The target is a PTS EIIB type-3 domain-containing protein from Thermoactinomycetaceae.

Target sequence: MNHTIRLLVICSWGATSSVLCQKINEAASQKGMALTAKAVGVKDWREHLESADLVMIEPQISHLRNEIEPVAKAHRKPFAQVDPVAFATMNGDQLLKQAASLLSTPRSLHRTE

Starting minibinder sequence: SREVEEAKKIIKAFADYLREMGKVVLERLAAGADKGDLLQMVAWLHMLLEDYYNKVRAKFGDEPEVMKQLEDVYKELLAMFAELRRKIRQ

Computed backbone of the complex, before any changes:
Amino acid sequence: MNHTIRLLVICSWGATSSVLCQKINEAASQKGMALTAKAVGVKDWREHLESADLVMIEPQISHLRNEIEPVAKAHRKPFAQVDPVAFATMNGDQLLKQAASLLSTPRSLHRTE
Amino acid sequence: SREVEEAKKIIKAFADYLREMGKVVLERLAAGADKGDLLQMVAWLHMLLEDYYNKVRAKFGDEPEVMKQLEDVYKELLAMFAELRRKIRQ
Repeated sequence: MNHTIRLLVICSWGATSSVLCQKINEAASQKGMALTAKAVGVKDWREHLESADLVMIEPQISHLRNEIEPVAKAHRKPFAQVDPVAFATMNGDQLLKQAASLLSTPRSLHRTE
Repeated sequence: SREVEEAKKIIKAFADYLREMGKVVLERLAAGADKGDLLQMVAWLHMLLEDYYNKVRAKFGDEPEVMKQLEDVYKELLAMFAELRRKIRQ
């Protein structure tokens, strides 16, 4: 049975990341992908990590990468920084592609659909 | 406090991000990108700044160290956005 993939986006204080997650979720719905994105703040991410399938951080908290990435890896969660240009343009399709690339099996990091 | 020090680090990282995106706007302009698209990107980045300013002020408005840093960054980045718009439109 396939689960909906749960993307955790870690952000500073939440508001703009909720809009970004909405754009990602809209893109996923339009493509028929079973993926949903959720934003959490820098104080709450540890509590949400176990329930997530992959983790991204917003560019404005890049200084926390050295704290977050090792913990995500220890929980076997793929990790990346949100693409800064896609974030700056609210490009949900590009961010969904980024998420899908992180979830790739050994066959491919890139989907051509 | 620890909350104040973390807020200052986040303000710095946010400012650095917006500065870098300003450079990307200029690079794309020089590369012939659509000016309407670039103005939309600047408008979105400006909205990010306004939202961030309001959130930080709401949480740390009584902390002089945080507010000083926030106001300095805000003035700098407003000026940057004005300059970006001017360059795109020329």

All structures and binding changes here are computed predictions, not measurements.

## Trial 1

Binder E3, in helix 1, forms a salt bridge with target K43. Is binding impaired by E3→Y?

No, predicted binding is preserved. Tyrosine finds no lasting partner, so the salt bridge seems dispensable. The starting sequence remains the working design.

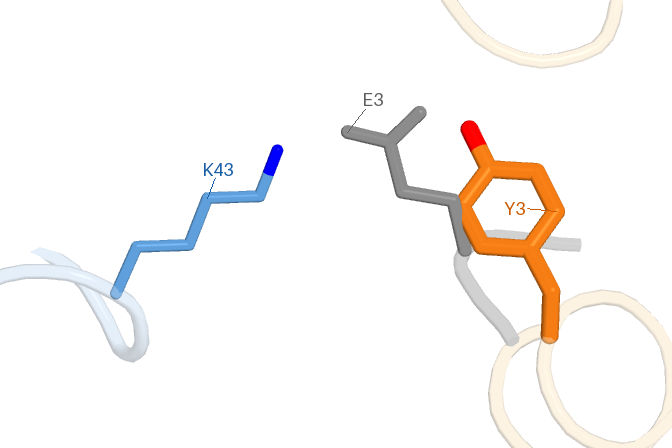
E3→Y beside target K43, with the old side chain gray, the new one orange and target residues blue. In every panel, a dashed line is a polar contact in that particular model; the text counts only contacts that most of the models share.

## Trial 2

Binder A79, in helix 3, has no consistent contact with the target. What is your call on A79→K: keep, cut or indifferent?

Indifferent; modelled binding is flat. The lysine's placement is uncertain, but this position probably lies outside the interface.

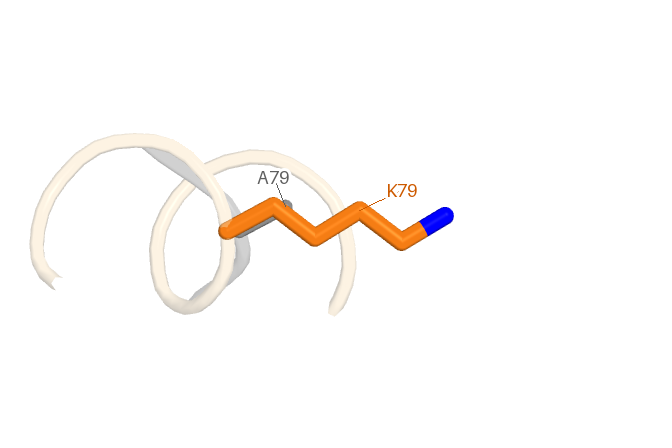
A79→K, with no target residue near enough to draw.

## Trial 3

Binder D51, in helix 2, rests against target T16. Does D51→N improve binding, or is it a liability?

Neither; the prediction is neutral. Asparagine only grazes target A15, suggesting that neither the charge nor the T16 contact matters much.

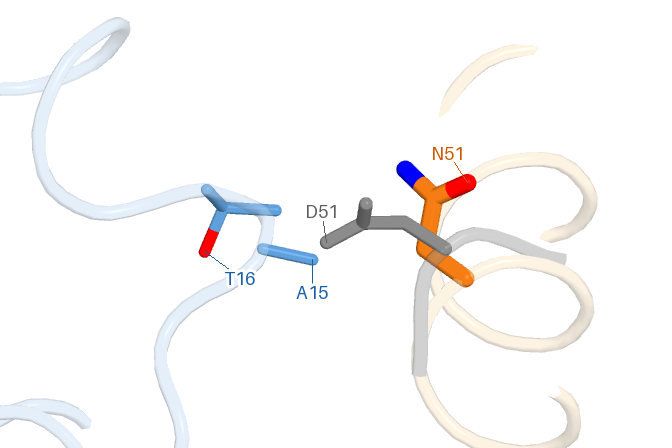
D51→N with target A15 and T16.

## Trial 4

Binder Y17, in helix 1, lies against target P59, P84 and F87 and hydrogen-bonds to the backbone of P84 and A88. Binder L45, in helix 2, meets target A88. Would Y17→I/L45→Q hurt the binder's grip?

Yes, it is expected to weaken binding. Neither new residue is reliably placed. Losing tyrosine's hydrogen bonds or making a nonpolar contact polar could each be responsible.

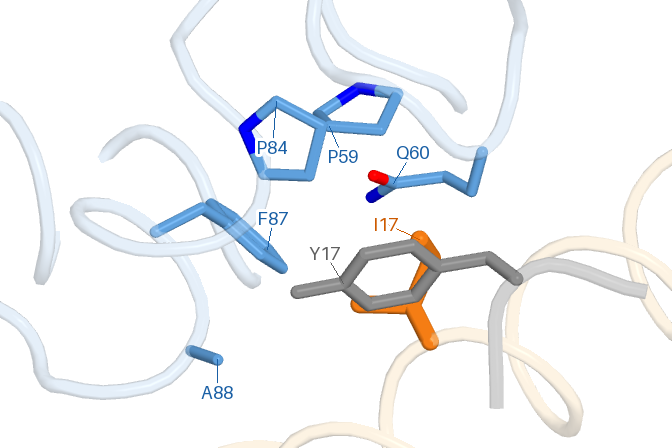
Y17→I with target P59, Q60, P84, F87 and A88.

## Trial 5

Binder K9, in helix 1, leans on target H63, and binder L45 on target A88. Does K9→Q/L45→Y enhance binding?

No, it reduces predicted binding. The new geometry is unclear. Tyrosine may be too bulky beside A88, though this pair alone cannot assign blame.

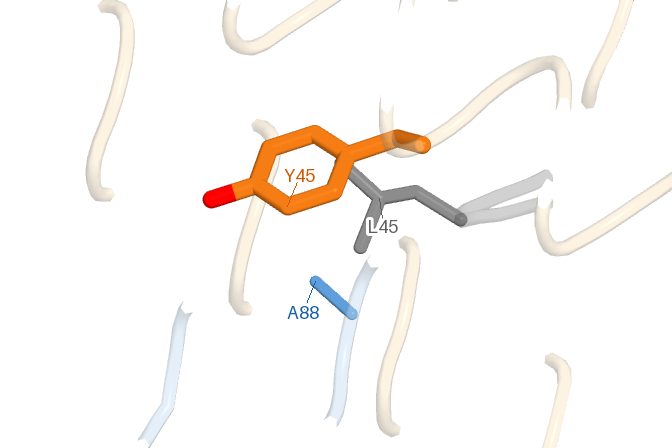
L45→Y beside target A88.

## Trial 6

In binder helix 1, F14 sits against target Q60 and R28 brushes target V85. Does F14→H/R28→P damage binding?

It does; computed binding suffers. No dependable arrangement emerges. Proline may disrupt the helix, or histidine may suit Q60 poorly.

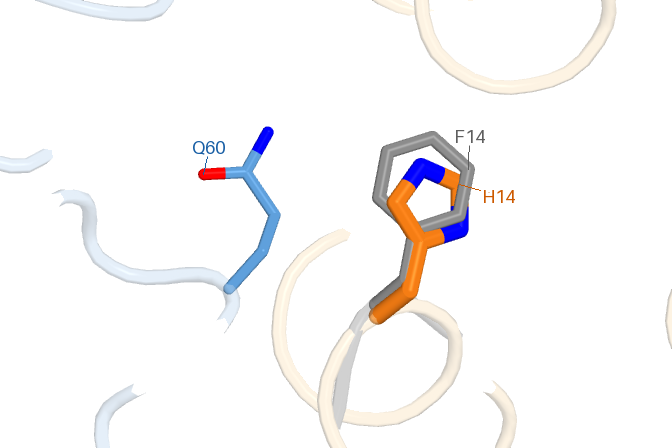
F14→H beside target Q60.

## Trial 7

Binder Y17 nestles among target P59, P84 and F87 while hydrogen-bonding to the target backbone. Is binding impaired by Y17→R?

Yes, the model finds it impaired. Arginine's contacts are uncertain, but a flexible, charged chain is probably a poor substitute for a ring on this nonpolar patch.

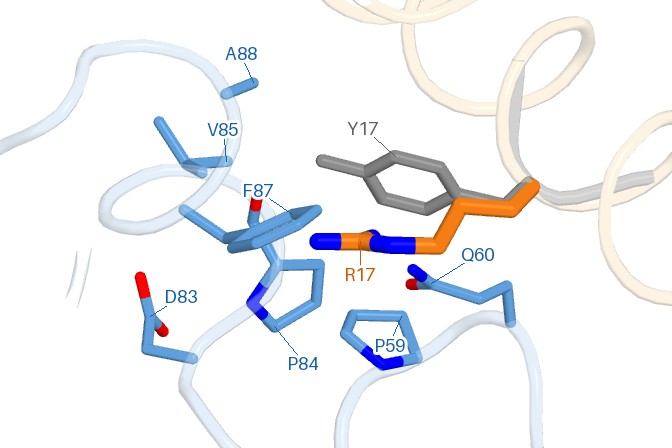
Y17→R laid onto the earlier design's pose, near target P59, D83, P84, F87 and A88.

## Trial 8

Binder R28 skims target V85, and binder K59, in helix 2, skims target W13. How would you call R28→L/K59→N: keep, cut or indifferent?

Indifferent; predicted binding hardly moves. The new side chains cannot be located with confidence, but the old contacts were probably too light to miss.

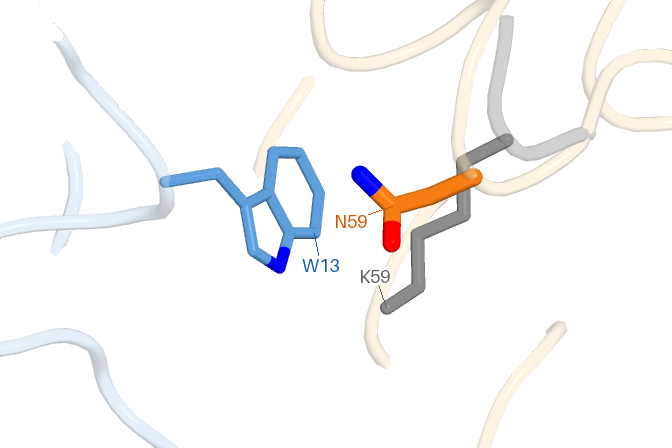
K59→N beside target W13.

## Trial 9

Binder W44, in helix 2, presses against target T16, A88 and M90 and hydrogen-bonds to the backbone of F87. Does W44→N improve binding, or is it a liability?

It improves predicted binding and enters the working design. Asparagine only grazes target A88 and T89, while binder K59 settles against target W13. These contacts do not readily explain the gain; perhaps the bulky tryptophan hinders seating.

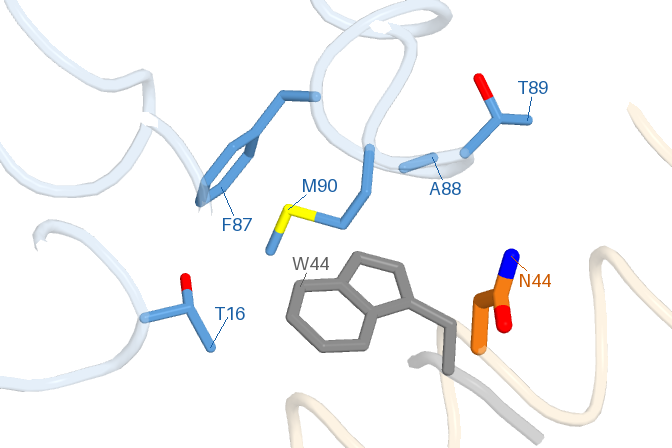
W44→N with target T16, F87, A88, T89 and M90.

## Trial 10

Binder F14 meets target Q60, and binder F60, in helix 2, meets target W13. Would F14→Y/F60→W hurt the binder's grip?

Yes, modelled binding weakens. Both new rings keep the same partners, so the contacts leave the loss unexplained. Extra bulk at either site is a possible cause.

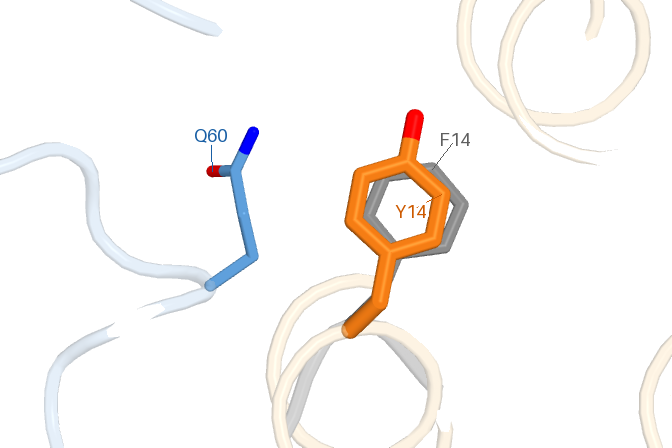
F14→Y beside target Q60.

## Trial 11

Binder Y17 still spans target P59, P84 and F87, with hydrogen bonds to the backbone of P84 and A88. Does Y17→V enhance binding?

No, it sharply reduces predicted binding. Valine's position is unresolved, but it is probably too short to cover the patch, and its side chain cannot hydrogen-bond.

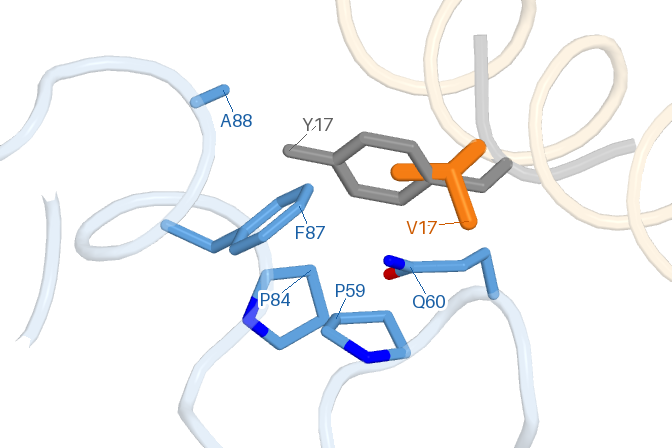
Y17→V with target P59, Q60, P84, F87 and A88.

## Trial 12

Binder K9 lies along target H63. Does K9→Q alone damage binding?

It doesn't; computed binding is stable. Glutamine scarcely reaches H63, and binder E6 loses its hydrogen bond there, so both contacts appear expendable. This points to L45→Y as the likelier culprit in trial 5, although the working design has since changed.

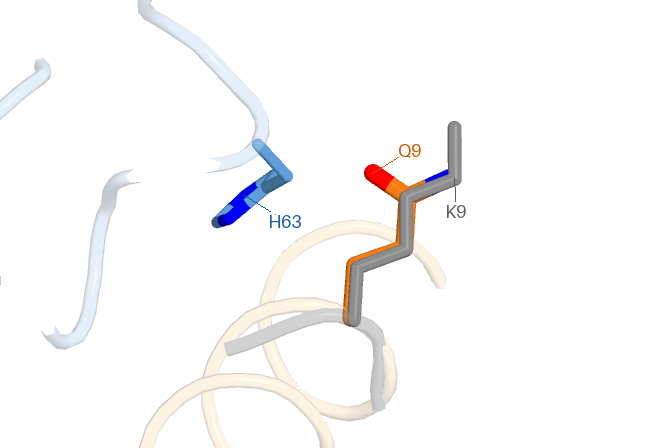
K9→Q beside target H63.

## Trial 13

Binder A7, in helix 1, touches target W13. Is binding impaired by A7→I?

No, it is predicted to be preserved. Isoleucine keeps the W13 contact, which binder K55 gains and binder I10 loses. The exchanges may cancel out.

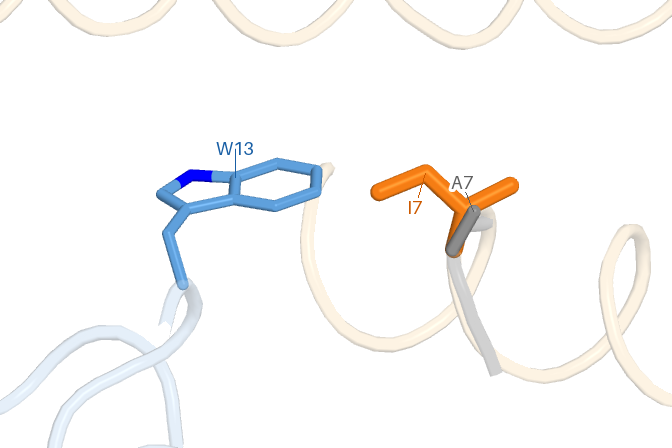
A7→I beside target W13.

## Trial 14

Binder E6, in helix 1, hydrogen-bonds to target H63, while binder L45 rests on target A88. Is E6→K/L45→H one to keep, cut or shrug at?

Cut; modelled binding worsens greatly, and the new contacts are uncertain. Since trial 12 tolerates losing the E6 bond, suspicion falls on a polar histidine beside A88, but the charge reversal could also contribute.

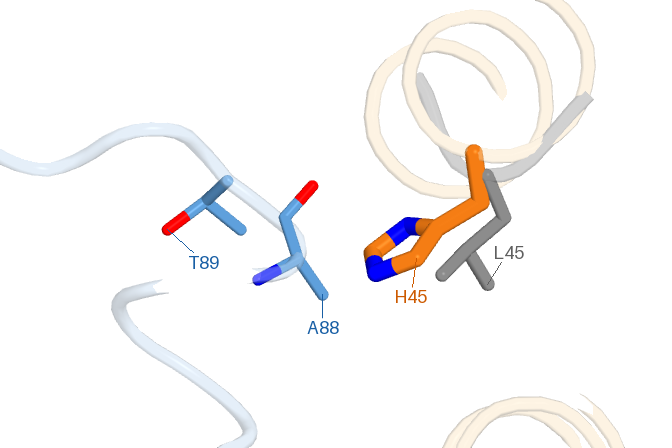
L45→H laid onto the earlier design's pose, with target A88 and T89.

## Trial 15

Binder A13 and F14, neighbours in helix 1, both press on target Q60. Does A13→G/F14→L improve binding, or is it a liability?

It improves predicted binding greatly, and both replacements join the working design. Leucine stays against Q60, which glycine hardly reaches. Binder M41 gains contact with target A88, binder N44 hydrogen-bonds to that residue's backbone, and binder Y52 hydrogen-bonds to target S12. Binder I10 leaves target H63. Smaller side chains may let the helices seat better, though neither replacement can be credited alone.

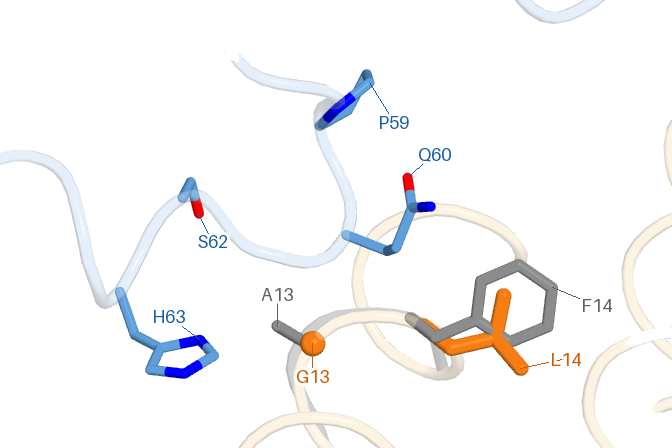
A13→G/F14→L with target P59, Q60, S62 and H63.

## Trial 16

Binder Y52, in helix 2, lies against target S12, W13 and Q60, hydrogen-bonding to S12 and Q60. Binder K59 touches target W13, near the likewise positive target K43. Would Y52→H/K59→E hurt the binder's grip?

No, it is expected to improve it, and both replacements are carried forward. Histidine keeps those contacts except the Q60 hydrogen bond, glutamate has no settled partner, and binder I10 gains target V42. Relief of charge repulsion or a better fit for the smaller ring could account for the improvement.

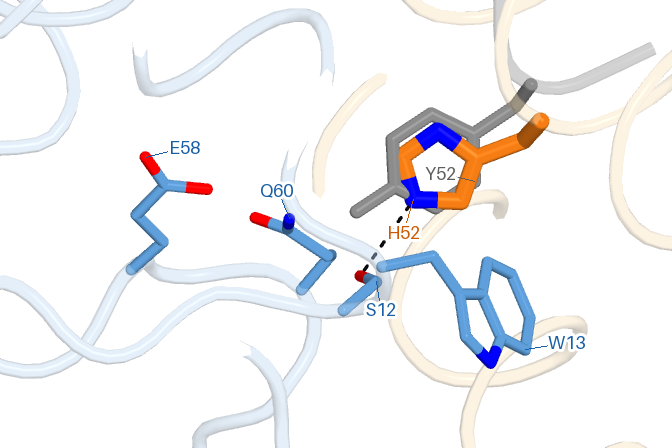
Y52→H with target S12, W13, E58 and Q60.

## Trial 17

Binder K55, in helix 2, flanks target W13. Does K55→N enhance binding?

No, predicted binding is essentially unaltered, and K55 stays. Asparagine retains the W13 contact, and binder E59 gains a salt bridge with target K43. As in trial 1, pairing with K43 seems worth little.

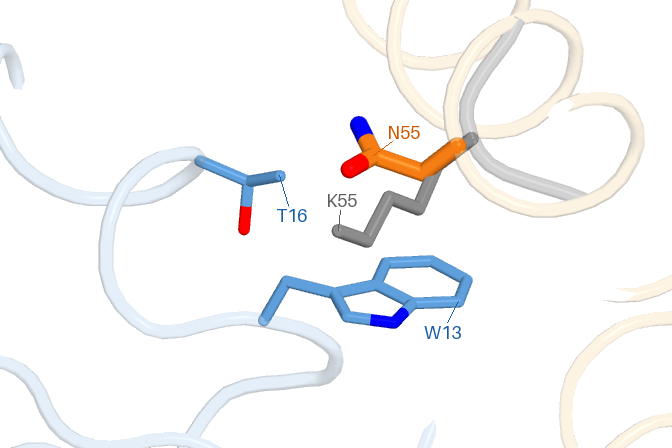
K55→N with target W13 and T16.

## Trial 18

Binder Y17 covers target P59, P84 and F87 and hydrogen-bonds to the backbone of P84 and A88. Does Y17→M damage binding?

It does; computed binding suffers severely. Methionine reaches P59 and F87 but loses P84 and the hydrogen bonds, while binder D51 gains contact with target T16. Hydrophobicity alone apparently cannot replace tyrosine's ring and hydroxyl.

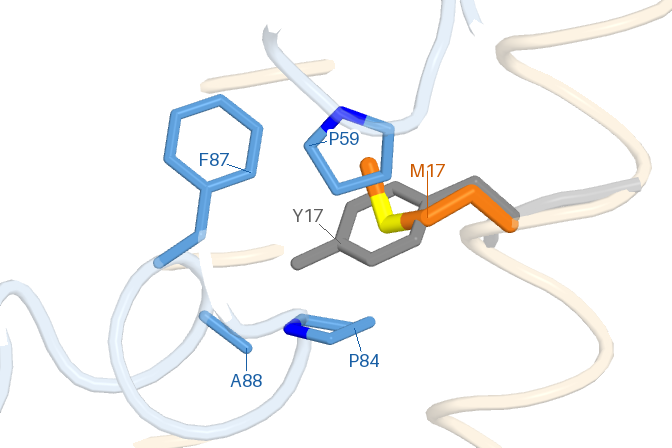
Y17→M with target P59, P84, F87 and A88.

## What the predictions favor

The best design carries A13→G/F14→L/W44→N/Y52→H/K59→E. It has a confidently modelled interface and is predicted to bind far better than the start.

Final sequence: SREVEEAKKIIKGLADYLREMGKVVLERLAAGADKGDLLQMVANLHMLLEDHYNKVRAEFGDEPEVMKQLEDVYKELLAMFAELRRKIRQ

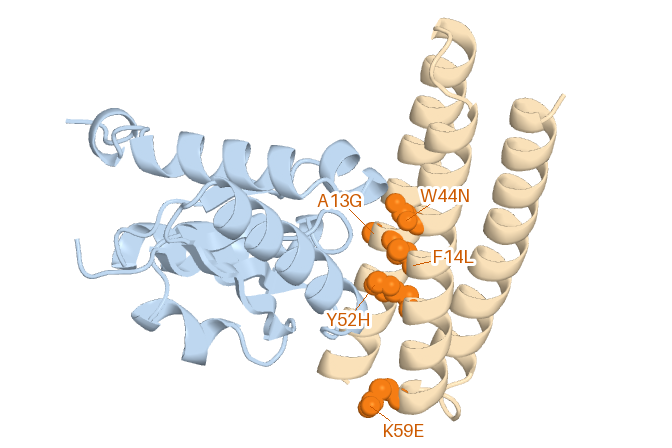
The final complex, with the target pale blue, the binder pale orange and side chains that differ from the start as orange spheres.

Above all, the predictions favor tyrosine at binder position 17, covering target P59, P84 and F87 and hydrogen-bonding to the backbone. Nonpolar binder M21, M41, L45 and L48 cover the adjoining target helix from P84 to T89. Every variant that replaces Y17 or L45 fares worse, although L45 is never changed alone.

Elsewhere, modest size is favored: asparagine at binder position 44 by the target A88 backbone, and glycine with leucine at 13 and 14 by target Q60. Histidine at binder position 52, against target S12, W13 and Q60, is favored together with glutamate at 59, which removes a positive charge near target K43.

The predictions argue against tryptophan at binder position 44 and, more tentatively, against larger rings at 14 and 60, polar or bulky residues at 45, and proline within helix 1. Salt bridges to target K43 and contacts with target H63 appear to add little.